# Designing a nanobody against a VbhA antitoxin domain protein

The target is an antitoxin VbhA domain-containing protein from the Rhizobium/Agrobacterium group.

Target sequence: MKPIYLDWSDAEGVSFNLRTSGLWPFEVQEISAAFVSAGYVVHGVSHFVSTTQPNPGGPHTITDALEAIGYKVEHQGEAAEAVARERRRQVFEAVDKIEPFAAIQPTEEVAAIRAKWIAGEISDEEAIASVQAMLDEFDGRKSH

Starting nanobody (VHH) sequence: EVQLVESGGGLVQAGGSLRLSCVASGITDSLVYMAWYRQPPGNERDWVATINDDNTLYADSVKGRFTVSRDNAKNTLYLQMNSLEPEDTATYYCWDRYREIWGQGTLVTVSS

The site on the target comprises helical residues P25, F26, E27, Q29, E30, A33, A34, E67, A68 and I69, plus loop residues W24, G70 and Y71. Numbering is sequential along each chain, not by an antibody scheme.

All structures and outcomes here are computational predictions, and none comes from an assay. Each trial alters the best design so far, called the parent, and is compared with it.

## Trial 1: L57M

Is L57M, in CDR2, beneficial, detrimental or neutral?

Prediction: Detrimental. Flexible methionine replaces branched leucine, but neither version docks reliably, so contacts cannot explain the loss.

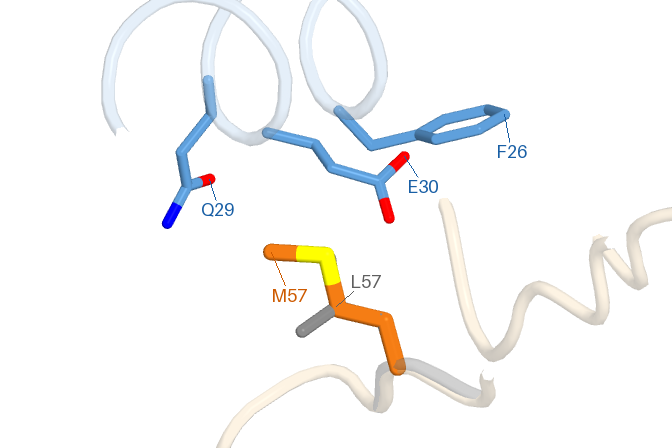
L57M near target F26, Q29 and E30, with the parent overlaid on the new pose, the old side chain gray, the new orange and target residues blue. Only one of the repeated predictions is pictured each time, with dashes for its possible hydrogen bonds; only those that persist from model to model count as bonds in the text.

## Trial 2: Y98D

After Y98D, in CDR3, does the nanobody bind more or less avidly?

Prediction: Less avidly, it seems. An aromatic ring gives way to a small acid. With no dependable placement for either design, the cause is unclear.

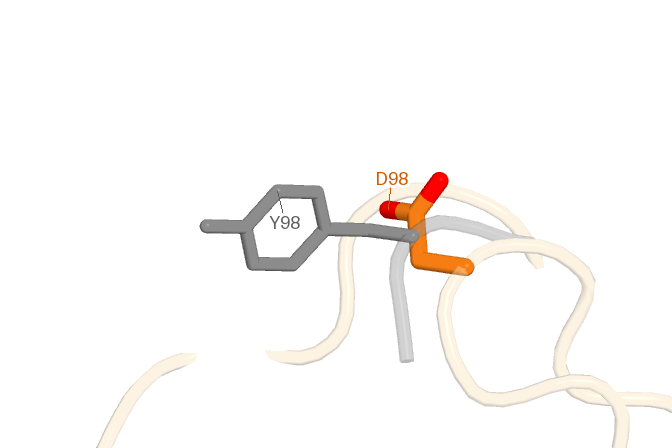
Y98D, with no target residue close enough to draw.

## Trial 3: L57E

Would L57E count as an affinity-maturing change?

Prediction: No, it erodes affinity. Glutamate puts a charge at a hydrophobic position, and the binding mode remains unresolved. The starting design is still the parent.

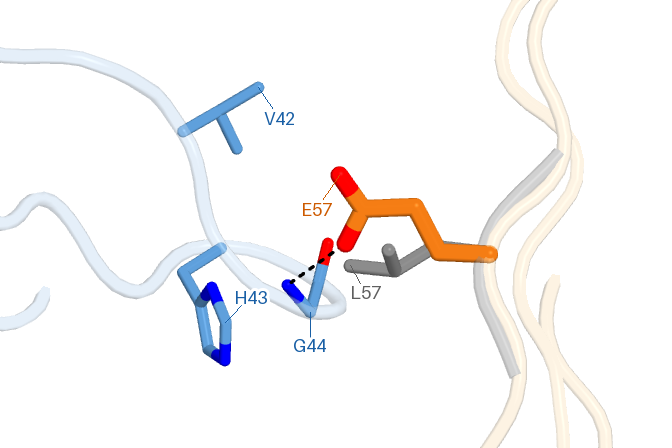
L57E near target V42, H43 and G44, with the parent overlaid on the new pose.

## Trial 4: Y33K

Could Y33K, in CDR1, give the binder a tighter hold?

Prediction: Yes, a tighter hold. The binder now settles into a defined position, with its K33 against target G70. A slender, positive side chain may suit this acid-bearing site better than a bulky ring. Y33K is carried forward.

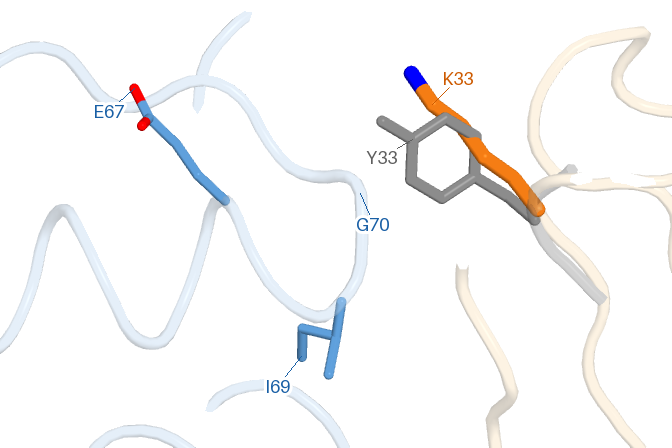
Y33K beside target E67, I69 and G70.

## Trial 5: T50I/R97Q

Which label fits T50I/R97Q: beneficial, detrimental or neutral?

Prediction: Strongly detrimental. In the parent, T50 of CDR2 hydrogen-bonds to target E30 and touches I69, while R97 of CDR3 rests against target M1 and Y71, hydrogen-bonding to the latter. The variant no longer docks convincingly. Isoleucine removes a hydroxyl and glutamine a charge, and either or both could be responsible.

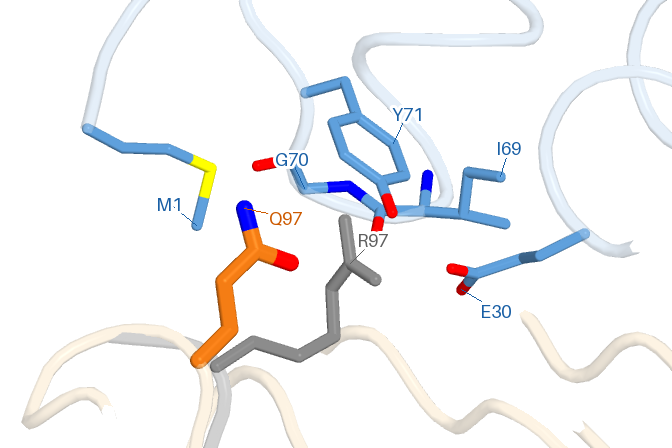
R97Q overlaid on the parent's pose, near target M1, E30, I69, G70 and Y71.

## Trial 6: D53G

Does D53G, in CDR2, make binding more or less avid?

Prediction: Apparently neither. Neither aspartate nor glycine keeps contact with the target. Binder N52 stops nestling against target A68 at no evident cost, and the parent stays.

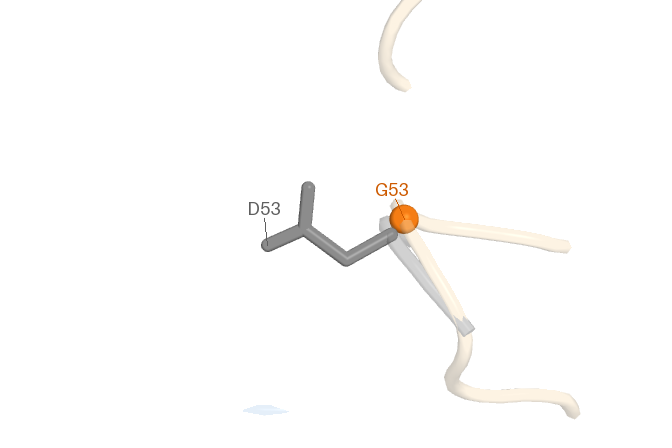
D53G, with no target residue within drawing range.

## Trial 7: E100Q

Does E100Q, in CDR3, mature affinity?

Prediction: No, affinity stays flat. Binder E100 only grazes target M1, and glutamine finds no lasting partner, suggesting that this charge matters little. Binder N52 again loses its packing with target A68. The change is not kept.

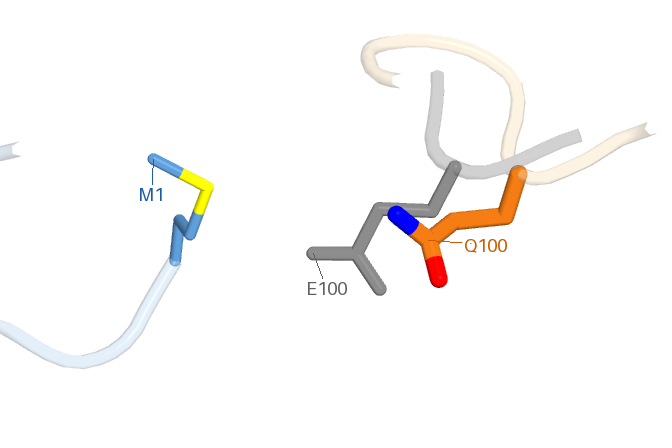
E100Q near target M1.

## Trial 8: N52S

Might N52S, in CDR2, tighten the binder's grip?

Prediction: No, the grip loosens. Binder N52 hydrogen-bonds to the backbone of target A68 and lies against A68 and I69. With serine, which may be too short to make that bond, the binder's placement becomes uncertain.

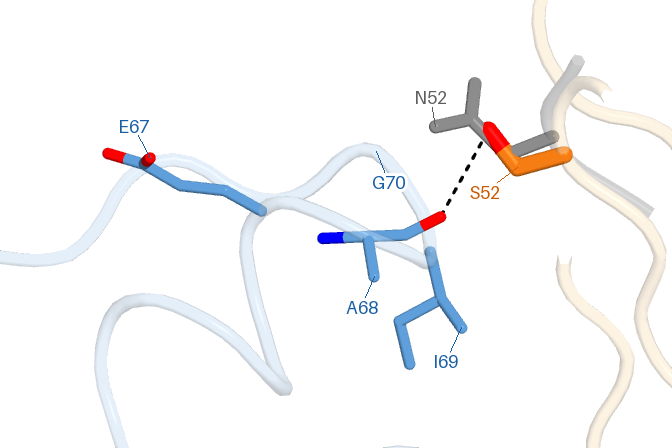
N52S beside target E67, A68, I69 and G70.

## Trial 9: D29F/D53G

Is the pair D29F/D53G beneficial, detrimental or neutral?

Prediction: Beneficial. Neither position steadily touches the target before or after, but binder K33 gains a hydrogen bond to target Y71. Since D53G alone is neutral, the gain probably needs D29F, which might act indirectly by reshaping CDR1. Both changes join the parent.

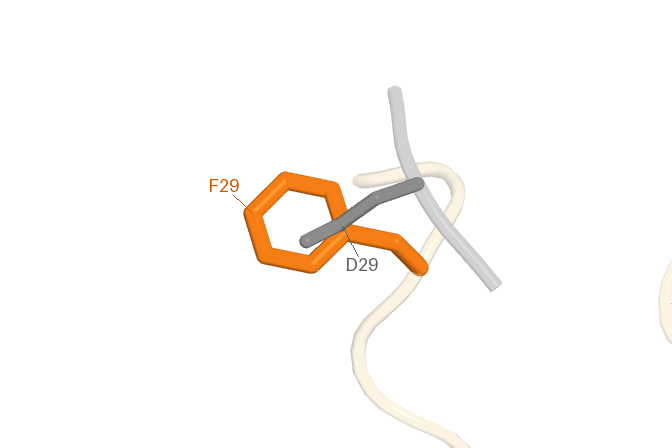
D29F, with no target residue near enough to show.

## Trial 10: W95P

With W95P, in CDR3, is the target bound more or less avidly?

Prediction: More avidly, it seems. The tryptophan leans on target W24, F26 and E27, whereas proline has no persistent contact. The binder also loses the bond from K33 to target Y71, and the packing of T50 against target E30 and of R97 against target E27.

These losses do not explain the gain. Proline may stiffen the loop or relieve crowding. W95P is carried forward.

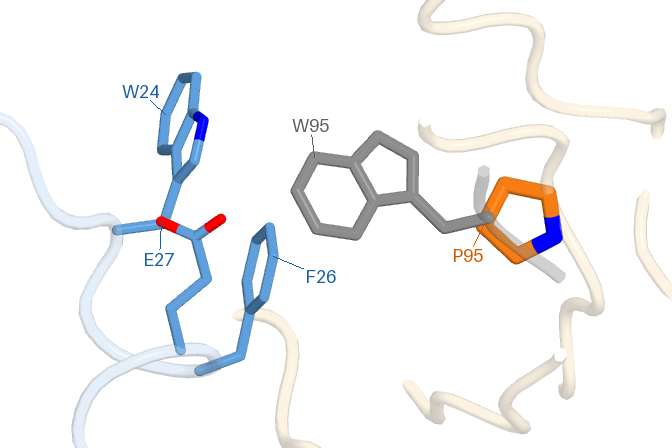
W95P near target W24, F26 and E27.

## Trial 11: R97F

Would R97F be considered affinity-maturing?

Prediction: No, it erodes affinity sharply. In this parent, R97 lies against target F26 and forms a salt bridge with E27. Phenylalanine offers a ring but no charge, and the variant has no reliable binding mode. The charge pairing probably matters, which would also fit trial 5.

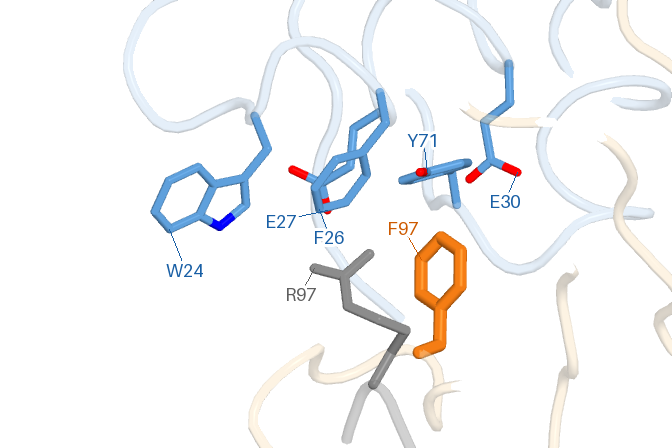
R97F among target W24, F26, E27, E30 and Y71.

## Trial 12: K33Y

Could the reversion K33Y strengthen the hold on the target?

Prediction: No, a much looser hold. Binder K33 by now forms a salt bridge with target E30, touches I69 and hydrogen-bonds to its backbone. Tyrosine cannot supply the charge, and the defined docking disappears, mirroring trial 4.

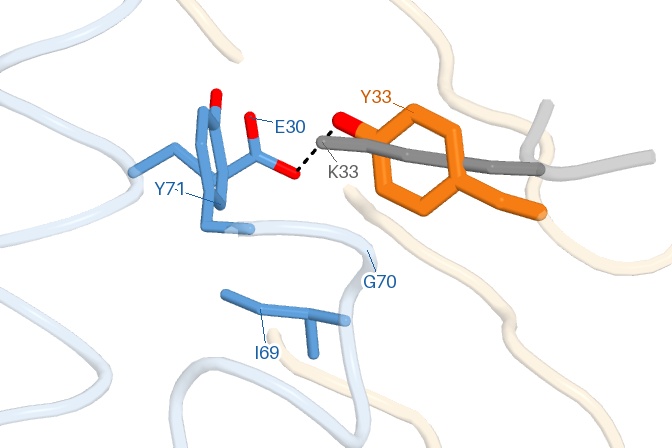
K33Y near target E30, I69, G70 and Y71.

## Trial 13: N55L

How should N55L, in CDR2, be labelled: beneficial, detrimental or neutral?

Prediction: Severely detrimental. Leucine touches target A68 as asparagine does, but binder N52 loses contact with target I69. The polar amide may help shape CDR2, although the contacts hardly explain so large a drop.

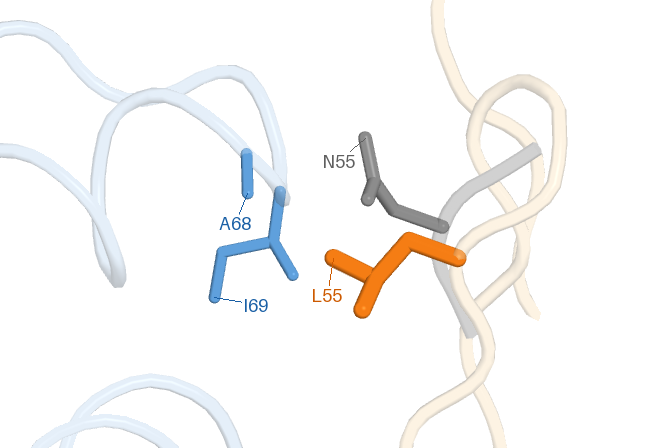
N55L beside target A68 and I69.

## Trial 14: N52A

After N52A, is binding more or less avid?

Prediction: Less avid, apparently. Alanine still meets target I69 but lacks the amide that bonds to the A68 backbone. New packing between binder R97 and target E27 does not seem to compensate.

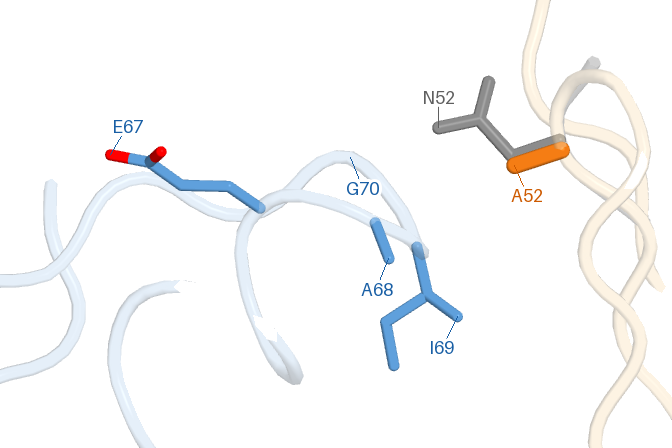
N52A near target E67, A68, I69 and G70.

## Trial 15: N55Y

Is N55Y an affinity-maturing change?

Prediction: No, affinity falls. Tyrosine reaches target I69 as well as A68, but binder N52 parts from target I69, and binder W102 from target F26. As with leucine, replacing the amide may unsettle the neighbouring fit.

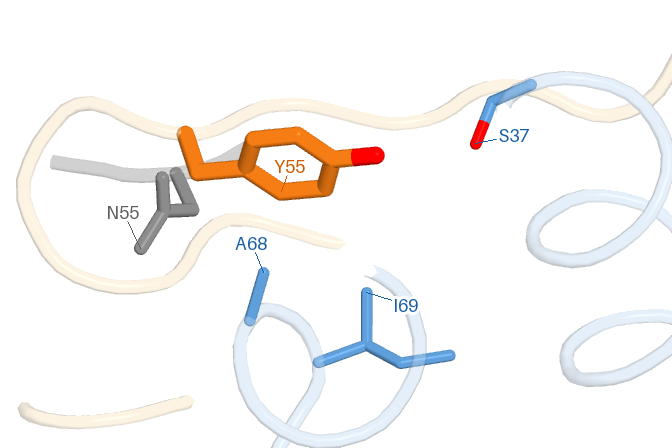
N55Y near target S37, A68 and I69.

## Trial 16: N52Y

Can N52Y give the binder a firmer hold?

Prediction: No, a looser one. Tyrosine rests on target A68 and I69 without asparagine's bond to the backbone, and binder T50 loses its contact with I69. Bulk appears to be no substitute for that hydrogen bond, and the parent stays.

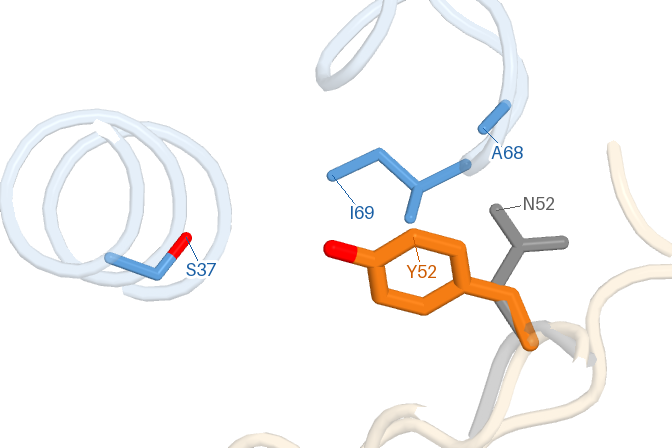
N52Y near target S37, A68 and I69, with the parent overlaid on the new pose.

## The resulting design

The best design carries D29F/Y33K/D53G/W95P. It is predicted to bind far better than the start, with a confidently modelled interface.

Final sequence: EVQLVESGGGLVQAGGSLRLSCVASGITFSLVKMAWYRQPPGNERDWVATINGDNTLYADSVKGRFTVSRDNAKNTLYLQMNSLEPEDTATYYCPDRYREIWGQGTLVTVSS

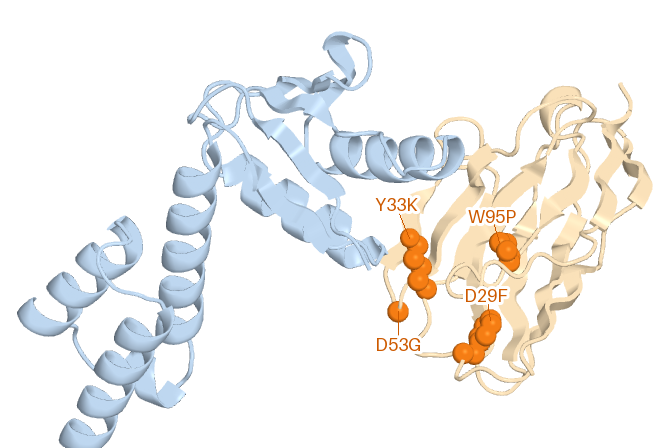
The final complex, with the target pale blue, the binder pale orange and side chains that differ from the start as orange spheres.

## What this target wants from a binder

The predictions favor positive side chains facing the target's acidic helix: binder K33 opposite target E30, and binder R97 opposite target E27.

In CDR2 they favor compact polar residues. Binder T50 hydrogen-bonds to target E30, N52 bonds to the backbone of target A68, and N55 sits against that same alanine. Binder L57 supplies hydrophobic contact with target A33, A34 and I69.

The framework also contributes, though no trial tests it. Binder Y37, R45, W47 and W102 surround target F26, while binder D46 and the W47 backbone hydrogen-bond to target Q29.

On the binder, the predictions argue against uncharged aromatics at 33 or 97, replacing N52, and leucine or tyrosine at 55. They also favor proline over tryptophan at 95, and F29 together with G53, so residues without lasting target contact can still improve a design.